A lysine on one helix of the target, a DUF2283 domain-containing protein from Bacteroidota, faced a cluster of aspartates in the starting antibody Fv. All structures described here were predicted, and every change in binding was a computational model's judgement of those interfaces rather than a measurement.

The target sequence was: MKYRIDIGSPVDYEELVAYVIINGQQVALINQDKGSNAVMVELLDTHANGKGVEFDVLIEALQKAKKILLG

The starting Fv, numbered sequentially along each chain, was: VH: EVQLVESGGGLMRPGGSLKLSCAASGFTFSKYFMSWVRQTPEKRLEWVAYIDSDGDMPYYADTEKGRFTISRDNAKNTLYLQLSSLKIEDTAMYYCVRISVKIGGLDYWGQGTSVTVSS VL: DIKMTQSPSSMYASLGERVTFTCKASQDVETLVSWFQQRPGKSPKTLIYRTNKLFDGVPSRFSGSGSGQDYSLTISSLEYEDMGVYFCLQHHGGTMTFGGGTKLELK

Predicted starting complex, target first:
Amino acid sequence: MKYRIDIGSPVDYEELVAYVIINGQQVALINQDKGSNAVMVELLDTHANGKGVEFDVLIEALQKAKKILLG
Amino acid sequence: EVQLVESGGGLMRPGGSLKLSCAASGFTFSKYFMSWVRQTPEKRLEWVAYIDSDGDMPYYADTEKGRFTISRDNAKNTLYLQLSSLKIEDTAMYYCVRISVKIGGLDYWGQGTSVTVSS
Amino acid sequence: DIKMTQSPSSMYASLGERVTFTCKASQDVETLVSWFQQRPGKSPKTLIYRTNKLFDGVPSRFSGSGSGQDYSLTISSLEYEDMGVYFCLQHHGGTMTFGGGTKLELK
């Protein structure tokens, strides 16, 4: 599996979030605090993973995370 | 009403294999994550595995060490658990449990199917 | 792995008493804690999700609270049908861990 999606409820957010994990490291957080029509992505620094993450894997993971979170 | 009906349990020897099934009804199966939770003879609850609604992202408890495979068939509204290399400590009641991402948790439990592993 | 410590393993209470169950997580679990009831001879039943939210059909005498590592379930006034074993669960970070359970018996 090239990515994993975990559901979280961190204190800074009103609604559930989705954590996007690629190669064992969280690379993004998807939140819905502005409503399901304004899902937001917080991108995290991936420099420690070398030269980043694969483009198509990231796009697929973000789309999957949004689908899971919004149901 | 939501119904989850497990089947396929039985009496097994160590090293054997067994495939459990869970028939789901009363909801749109393909919209929900599904899981297996087992209850040991000591009455402890242990998470075994869960799988996403599409069936392409399985998650396993570390204690299974690759011996179990979770899968689903959305056309048949059925969840599966393939148990392999069975050990005496796998003896338990195995529950099918629905996961609702919207509420962030487990919501409906089946009645369970019993697996006994003994020599 | 995240551990959920549930104690005591059993307790006795009288009808009408206020009863509180506790669980302690080995780390912050982001309030992703659920509570389940298992009556004798039955499968578990969901009571509380996300720390303090009542699942459909659960009587209002049940409530939950907690944050960080410390979580509790309260029955405001014990009824006979509340006898059984109570389990907590954390489901933070893609894993799940149940507490060991607390058996509630009538005095």

This lysine, target Lys64, formed salt bridges with heavy-chain Asp52, Asp54 and Asp56 in CDR-H2. The same loop reached the target's N-terminal residues, while heavy-chain Phe33 and Val101 rested against target Ile68. The light chain met the target around Gly8, Ser9, Pro10, Leu16 and Tyr19. Each step was compared with the best design so far, termed the reference.

## Step 1: light-chain Gly94Thr

Predicted binding dropped with Gly94Thr. The glycine, in CDR-L3, had only grazed target Asp6, and the threonine variant could not be placed on the target with confidence. A branched side chain may have crowded the site or strained the loop, but no dependable contacts were available to show this.

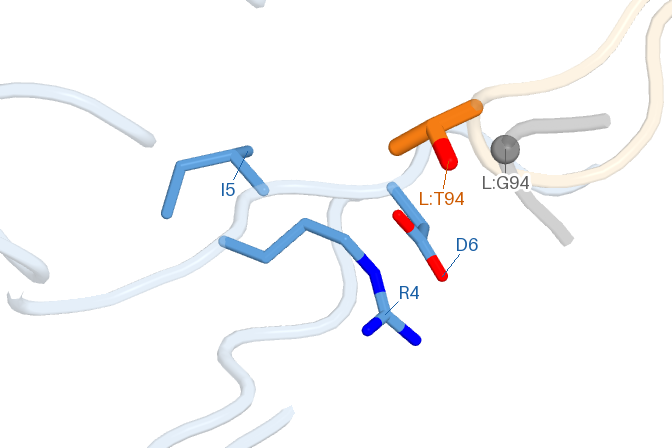
Light-chain Gly94Thr is shown near target Arg4, Ile5 and Asp6, with the old side chain gray, the new one orange and the target's residues blue. Dashes in these pictures mark polar contacts in a single prediction; a bond that most other predictions lack is treated as absent in the text.

## Step 2: light-chain Glu30Lys

By the model's reckoning, the Glu30Lys variant was a weaker binder than the reference. In CDR-L1, the glutamate had hydrogen-bonded to target Tyr19 and the Ser9 backbone while lying against Ser9 and Pro10. Lysine merely brushed Ser9, presumably because its amine could not replace a carboxylate as a hydrogen-bond acceptor.

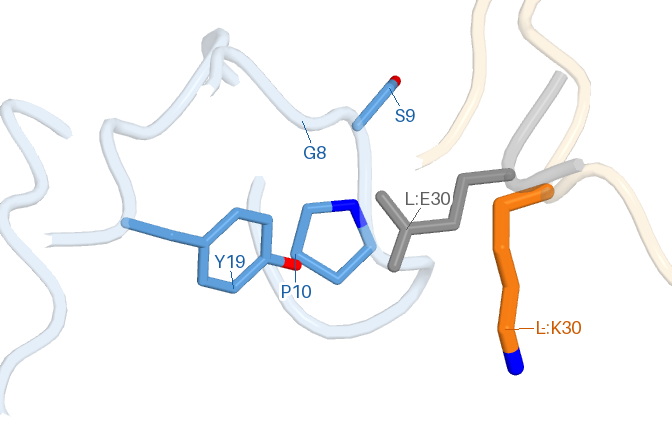
Light-chain Glu30Lys is shown with target Gly8, Ser9, Pro10 and Tyr19.

## Step 3: light-chain His91Phe

The His91Phe variant was predicted to bind the target better, and it became the reference. The CDR-L3 histidine had made no lasting contact, and phenylalanine came only marginally within reach of target Ile7. Elsewhere, light-chain Arg50 gained a hydrogen bond to the backbone of target Glu14. With so little direct contact, the benefit may have come indirectly, through firmer packing of the antibody's loops.

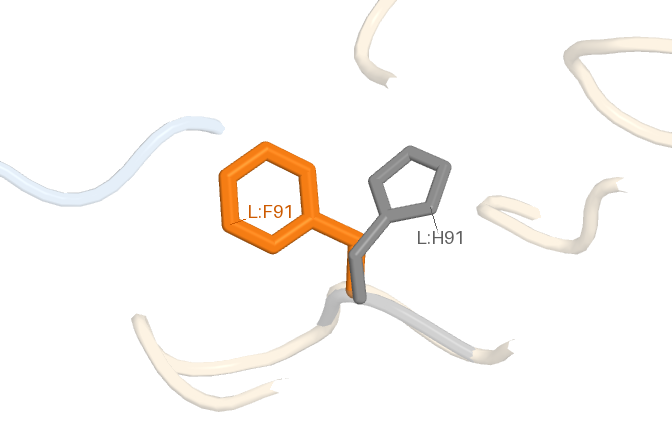
Light-chain His91Phe is shown with no target residue close enough to be drawn.

## Step 4: heavy-chain Met57Asp and light-chain Gly94Ser

The model classed Met57Asp with Gly94Ser as strongly affinity-reducing. The CDR-H2 methionine had packed against target Met1, Tyr3, Arg4, Ile5 and Lys64, whereas aspartate offered only a salt bridge to Lys64. Heavy-chain Asp54 and Asp56 lost their bridges to that lysine, and heavy-chain Tyr59 lost its hydrogen bond to the target's Ile5 backbone.

Ser94 skimmed target Arg4, Ile5 and Asp6, and light-chain Glu30 gained packing on target Tyr19. The disruption centred on CDR-H2, although this step could not separate the two mutations.

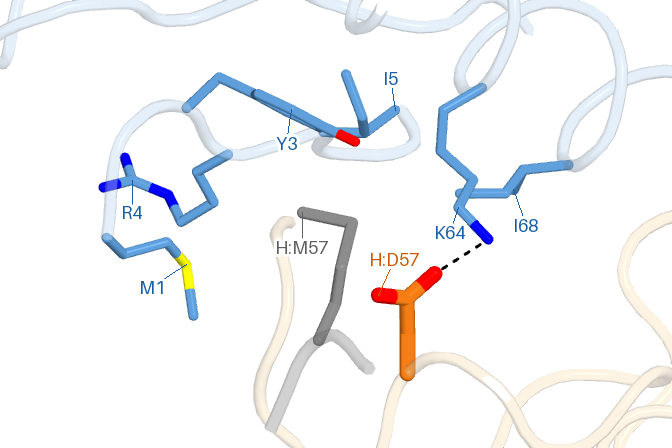
Heavy-chain Met57Asp is shown with target Met1, Tyr3, Arg4, Ile5, Lys64 and Ile68.

## Step 5: heavy-chain Tyr59Phe

Tyr59Phe appeared detrimental to predicted binding. The CDR-H2 ring still lay against target Arg4, but without its hydroxyl it no longer hydrogen-bonded to the backbone of target Ile5. Light-chain Glu30 also lost its hold on target Ser9, suggesting that the hydroxyl helped to position the wider interface.

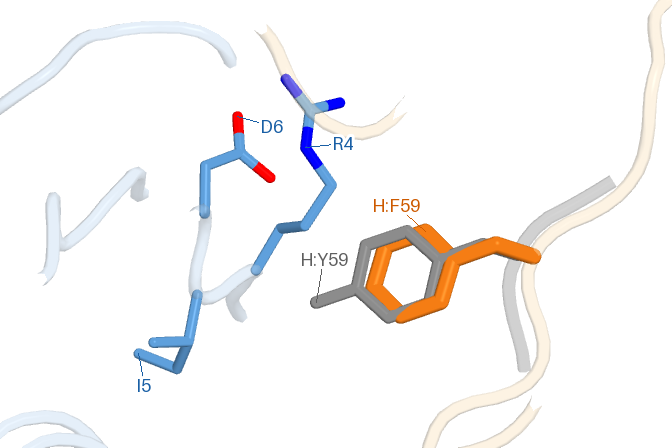
Heavy-chain Tyr59Phe is shown with target Arg4, Ile5 and Asp6.

## Step 6: heavy-chain Met57Leu

Predicted binding rose with Met57Leu, which was carried forward alongside light-chain Phe91. Leucine kept the packing against target Met1, Tyr3, Ile5 and Lys64, giving up only Arg4. Since it added no partner, the contacts alone did not explain the gain. A less flexible hydrophobic side chain may have filled this largely nonpolar patch at a smaller entropic cost.

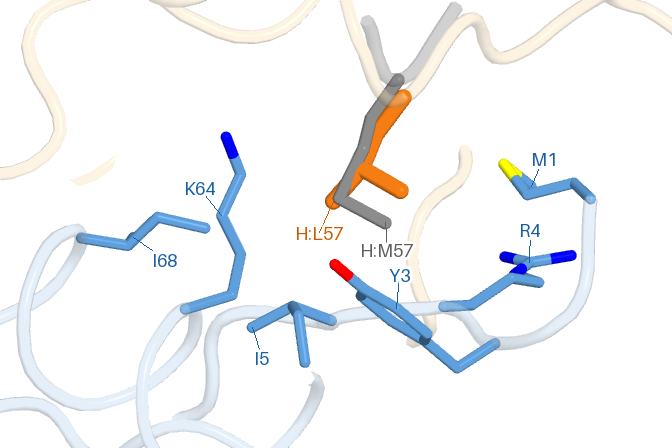
Heavy-chain Met57Leu is shown with target Met1, Tyr3, Arg4, Ile5, Lys64 and Ile68.

## Step 7: heavy-chain Asp52Asn

The model judged the Asp52Asn variant a weaker binder than the reference. The salt bridge to target Lys64 gave way to a glancing contact. Asparagine is nearly the same size as aspartate but neutral, so the charge was probably what mattered, even with heavy-chain Asp54 and Asp56 close by.

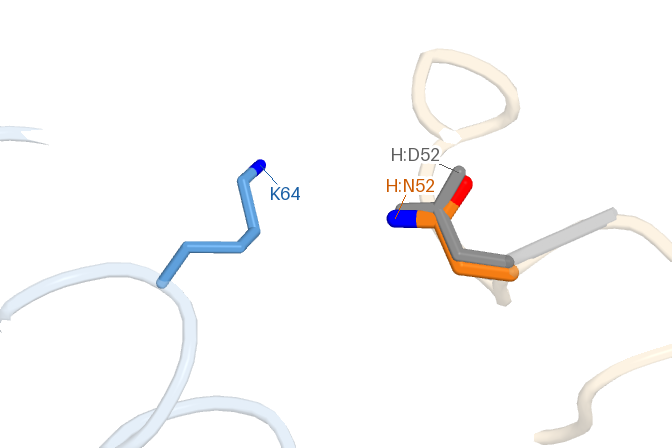
Heavy-chain Asp52Asn is shown with target Lys64.

## Step 8: heavy-chain Asp52Asn and light-chain Asn52Ser

The variant combining Asp52Asn and Asn52Ser was expected to bind worse. The heavy-chain salt bridge to target Lys64 was again lost, while light-chain position 52, in CDR-L2, made no consistent contact as either asparagine or serine. The missing charge seemed sufficient to explain the outcome.

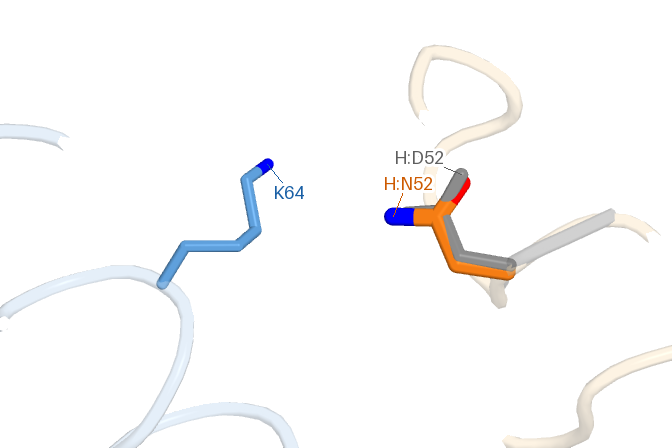
Heavy-chain Asp52Asn is shown beside target Lys64 in the double mutant.

## Step 9: light-chain Gly94Ala

Gly94Ala was classed by the model as affinity-reducing. Glycine had lightly touched target Arg4 and Asp6. Alanine packed against Arg4, and light-chain Glu30 gained packing on target Tyr19, but the backbone of light-chain Gly93 lost a hydrogen bond to Arg4. Even a methyl group seemed to disturb this loop, consistent with the results for the threonine and serine variants.

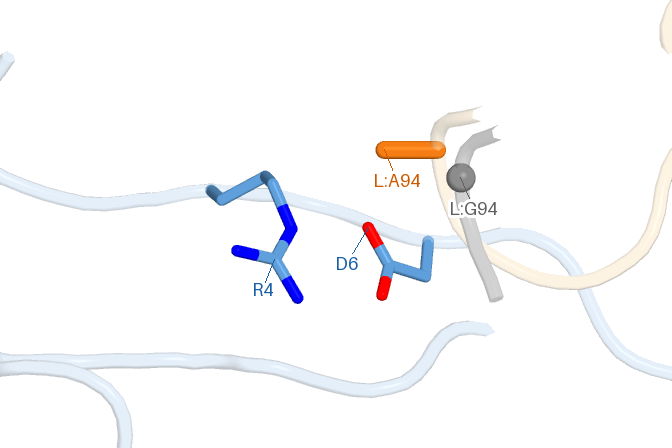
Light-chain Gly94Ala is shown with target Arg4 and Asp6.

## Step 10: heavy-chain Leu57Trp and light-chain Glu30His

Leu57Trp with Glu30His appeared severely detrimental to predicted binding, and the model found no reliable arrangement of the complex. Tryptophan may have been too bulky for the space leucine occupied among target Met1, Tyr3, Ile5 and Lys64. Histidine may equally have failed to reproduce the glutamate's hydrogen bonds to target Ser9 and Tyr19. Neither mutation could be singled out.

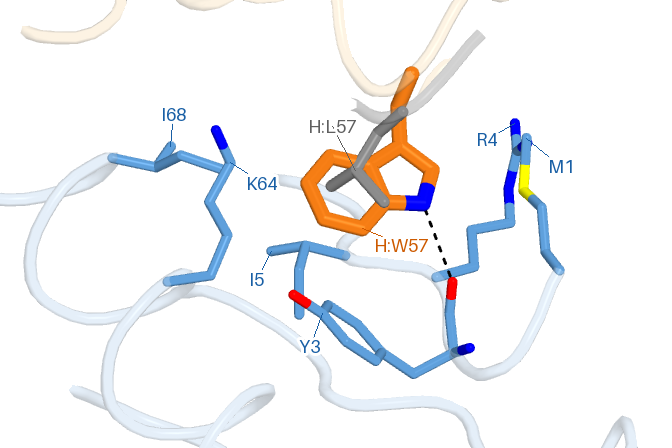
Heavy-chain Leu57Trp is shown with target Met1, Tyr3, Arg4, Ile5, Lys64 and Ile68.

## Step 11: heavy-chain Pro58Tyr

Predicted binding stayed about level with Pro58Tyr, and the reference was retained. The CDR-H2 proline had only brushed target Met1, whereas the new tyrosine packed against it, as did heavy-chain Tyr59. Light-chain Glu30 meanwhile lost its packing on target Ser9. These changes may have cancelled, or contact with a probably mobile terminus may have been worth little.

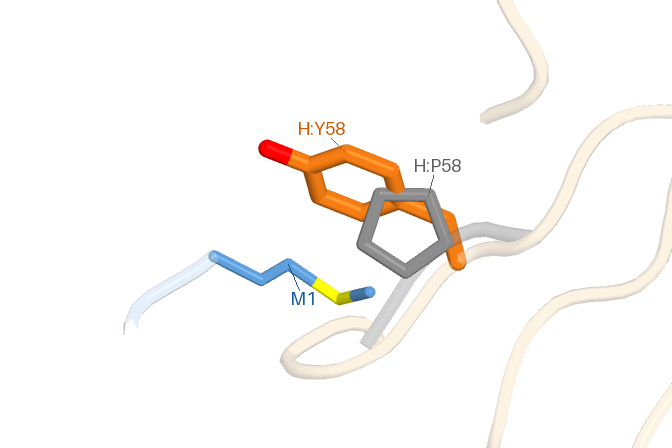
Heavy-chain Pro58Tyr is shown with target Met1.

## Step 12: heavy-chain Tyr59Phe

By the model's reckoning, Tyr59Phe, now made alongside heavy-chain Leu57, gave a far weaker binder than the reference. Packing on target Arg4 again survived while the hydrogen bond to the Ile5 backbone disappeared. This time light-chain Glu30 lost its bond to target Tyr19. The hydroxyl thus seemed important in both backgrounds, though the contacts did not clearly explain the larger penalty here.

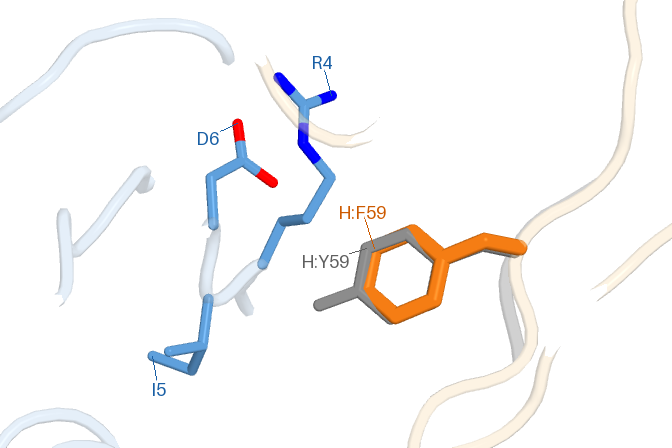
Heavy-chain Tyr59Phe is shown near target Arg4, Ile5 and Asp6.

## Step 13: heavy-chain Leu57Asp

The Leu57Asp variant was predicted to bind far worse. Aspartate kept contact with target Met1 and formed a salt bridge to Lys64, but abandoned Tyr3 and Ile5. Heavy-chain Asp56 lost its own bridge to Lys64, and the hydrogen bonds from heavy-chain Tyr59 and light-chain Glu30 to the target backbone vanished. A new bond from light-chain Thr31 to the target's Ser9 backbone did not compensate.

Aspartate at position 57 was therefore damaging in the model even without light-chain Gly94Ser. It probably competed with neighbouring carboxylates for one lysine while leaving a nonpolar patch uncovered.

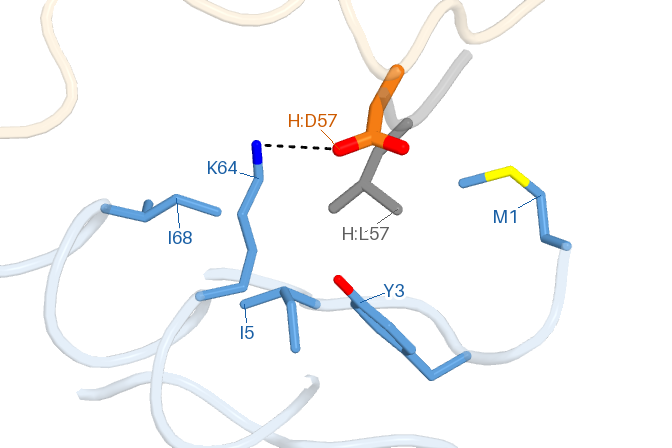
Heavy-chain Leu57Asp is shown with target Met1, Tyr3, Ile5, Lys64 and Ile68.

## Step 14: heavy-chain Pro58Met and light-chain His92Phe

The model classed Pro58Met with His92Phe as affinity-enhancing, and both entered the reference. Methionine, like proline, only grazed target Met1. In CDR-L3, Phe92 came lightly against target Ile7 and Tyr19, where histidine had made no persistent contact, and light-chain Glu30 gained packing on Tyr19. A more hydrophobic ring plausibly suited those residues, but neither mutation was tested alone, so the credit belonged to the pair.

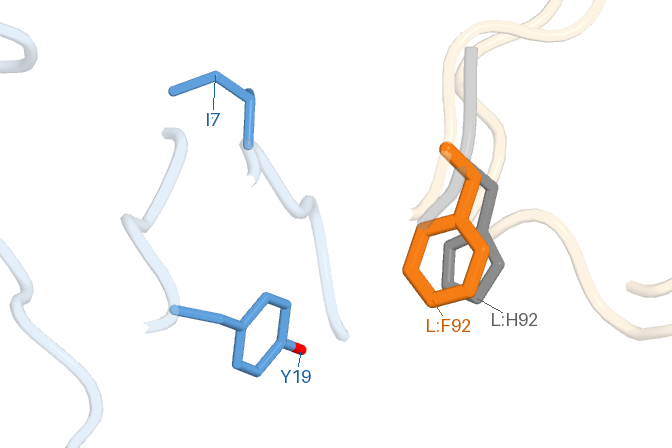
Light-chain His92Phe is shown with target Ile7 and Tyr19.

## Step 15: heavy-chain Ile103Arg

Ile103Arg appeared inconsequential for predicted binding and was not kept. Neither side chain at this CDR-H3 position engaged the target in a sustained way, which probably explained why so large a chemical change was tolerated.

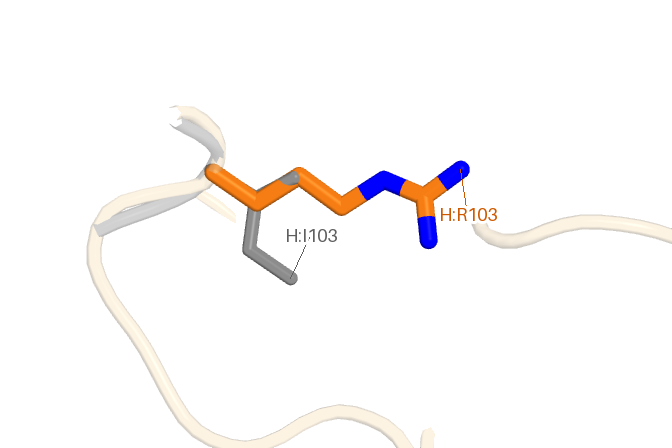
Heavy-chain Ile103Arg is shown with no target residue near enough to be drawn.

## Step 16: light-chain Glu30Leu

Predicted binding fell sharply with Glu30Leu. Glutamate had packed against target Ser9, Pro10 and Tyr19 and hydrogen-bonded to Tyr19 and the Ser9 backbone. Leucine could form neither bond and kept only faint contact with Ser9 and Pro10. As with lysine, the likely cause was the loss of a well-placed acceptor.

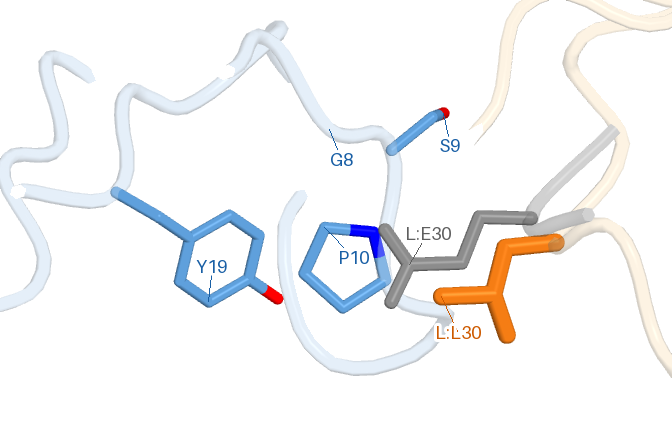
Light-chain Glu30Leu is shown with target Gly8, Ser9, Pro10 and Tyr19.

## The resulting design and the target's preferences

The best design was that of step 14, carrying heavy-chain Met57Leu and Pro58Met and light-chain His91Phe and His92Phe. It was predicted to bind far better than the starting Fv, with a confidently modelled interface.

Its sequence was: VH: EVQLVESGGGLMRPGGSLKLSCAASGFTFSKYFMSWVRQTPEKRLEWVAYIDSDGDLMYYADTEKGRFTISRDNAKNTLYLQLSSLKIEDTAMYYCVRISVKIGGLDYWGQGTSVTVSS VL: DIKMTQSPSSMYASLGERVTFTCKASQDVETLVSWFQQRPGKSPKTLIYRTNKLFDGVPSRFSGSGSGQDYSLTISSLEYEDMGVYFCLQFFGGTMTFGGGTKLELK

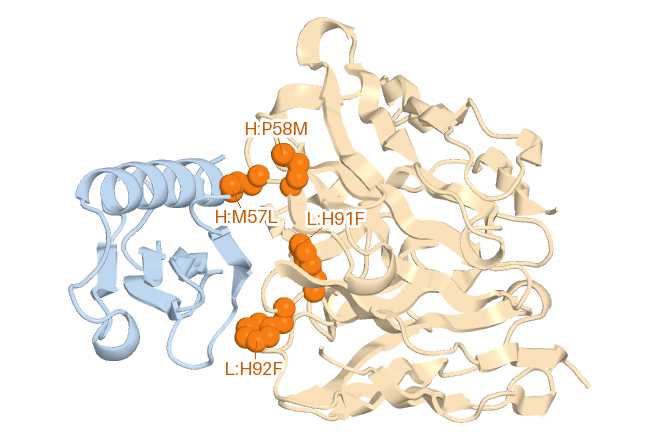
The whole final complex is shown with the target pale blue, the binder pale orange and the side chains that differ from the start as orange spheres.

The predictions favored an acidic cluster around target Lys64, with a charged heavy-chain Asp52 accompanied by Asp54, which also reached target Lys67, and Asp56. Beside it, heavy-chain position 57 was best served by a medium-sized hydrophobic residue, leucine ahead of methionine, covering target Met1, Tyr3 and Ile5. Hydrogen bonds called for tyrosine at heavy-chain 59, facing the target's Ile5 backbone, and glutamate at light-chain 30, facing target Ser9 and Tyr19.

In CDR-L3, the model preferred glycine at 94 and phenylalanine at 91, near target Ile7. Phenylalanine at light-chain 92 and methionine at heavy-chain 58 were supported only together. Heavy-chain Phe33 and Val101 on target Ile68, and light-chain Leu32 and Arg50 on target Ile7 to Ser9 and Leu16 respectively, completed the interface but were never varied.

The predictions argued against neutralizing heavy-chain Asp52, placing another carboxylate at heavy-chain 57, removing the heavy-chain Tyr59 hydroxyl, replacing light-chain Glu30 or adding a side chain at light-chain 94. They favored modest hydrophobic refinements that left these polar anchors in place.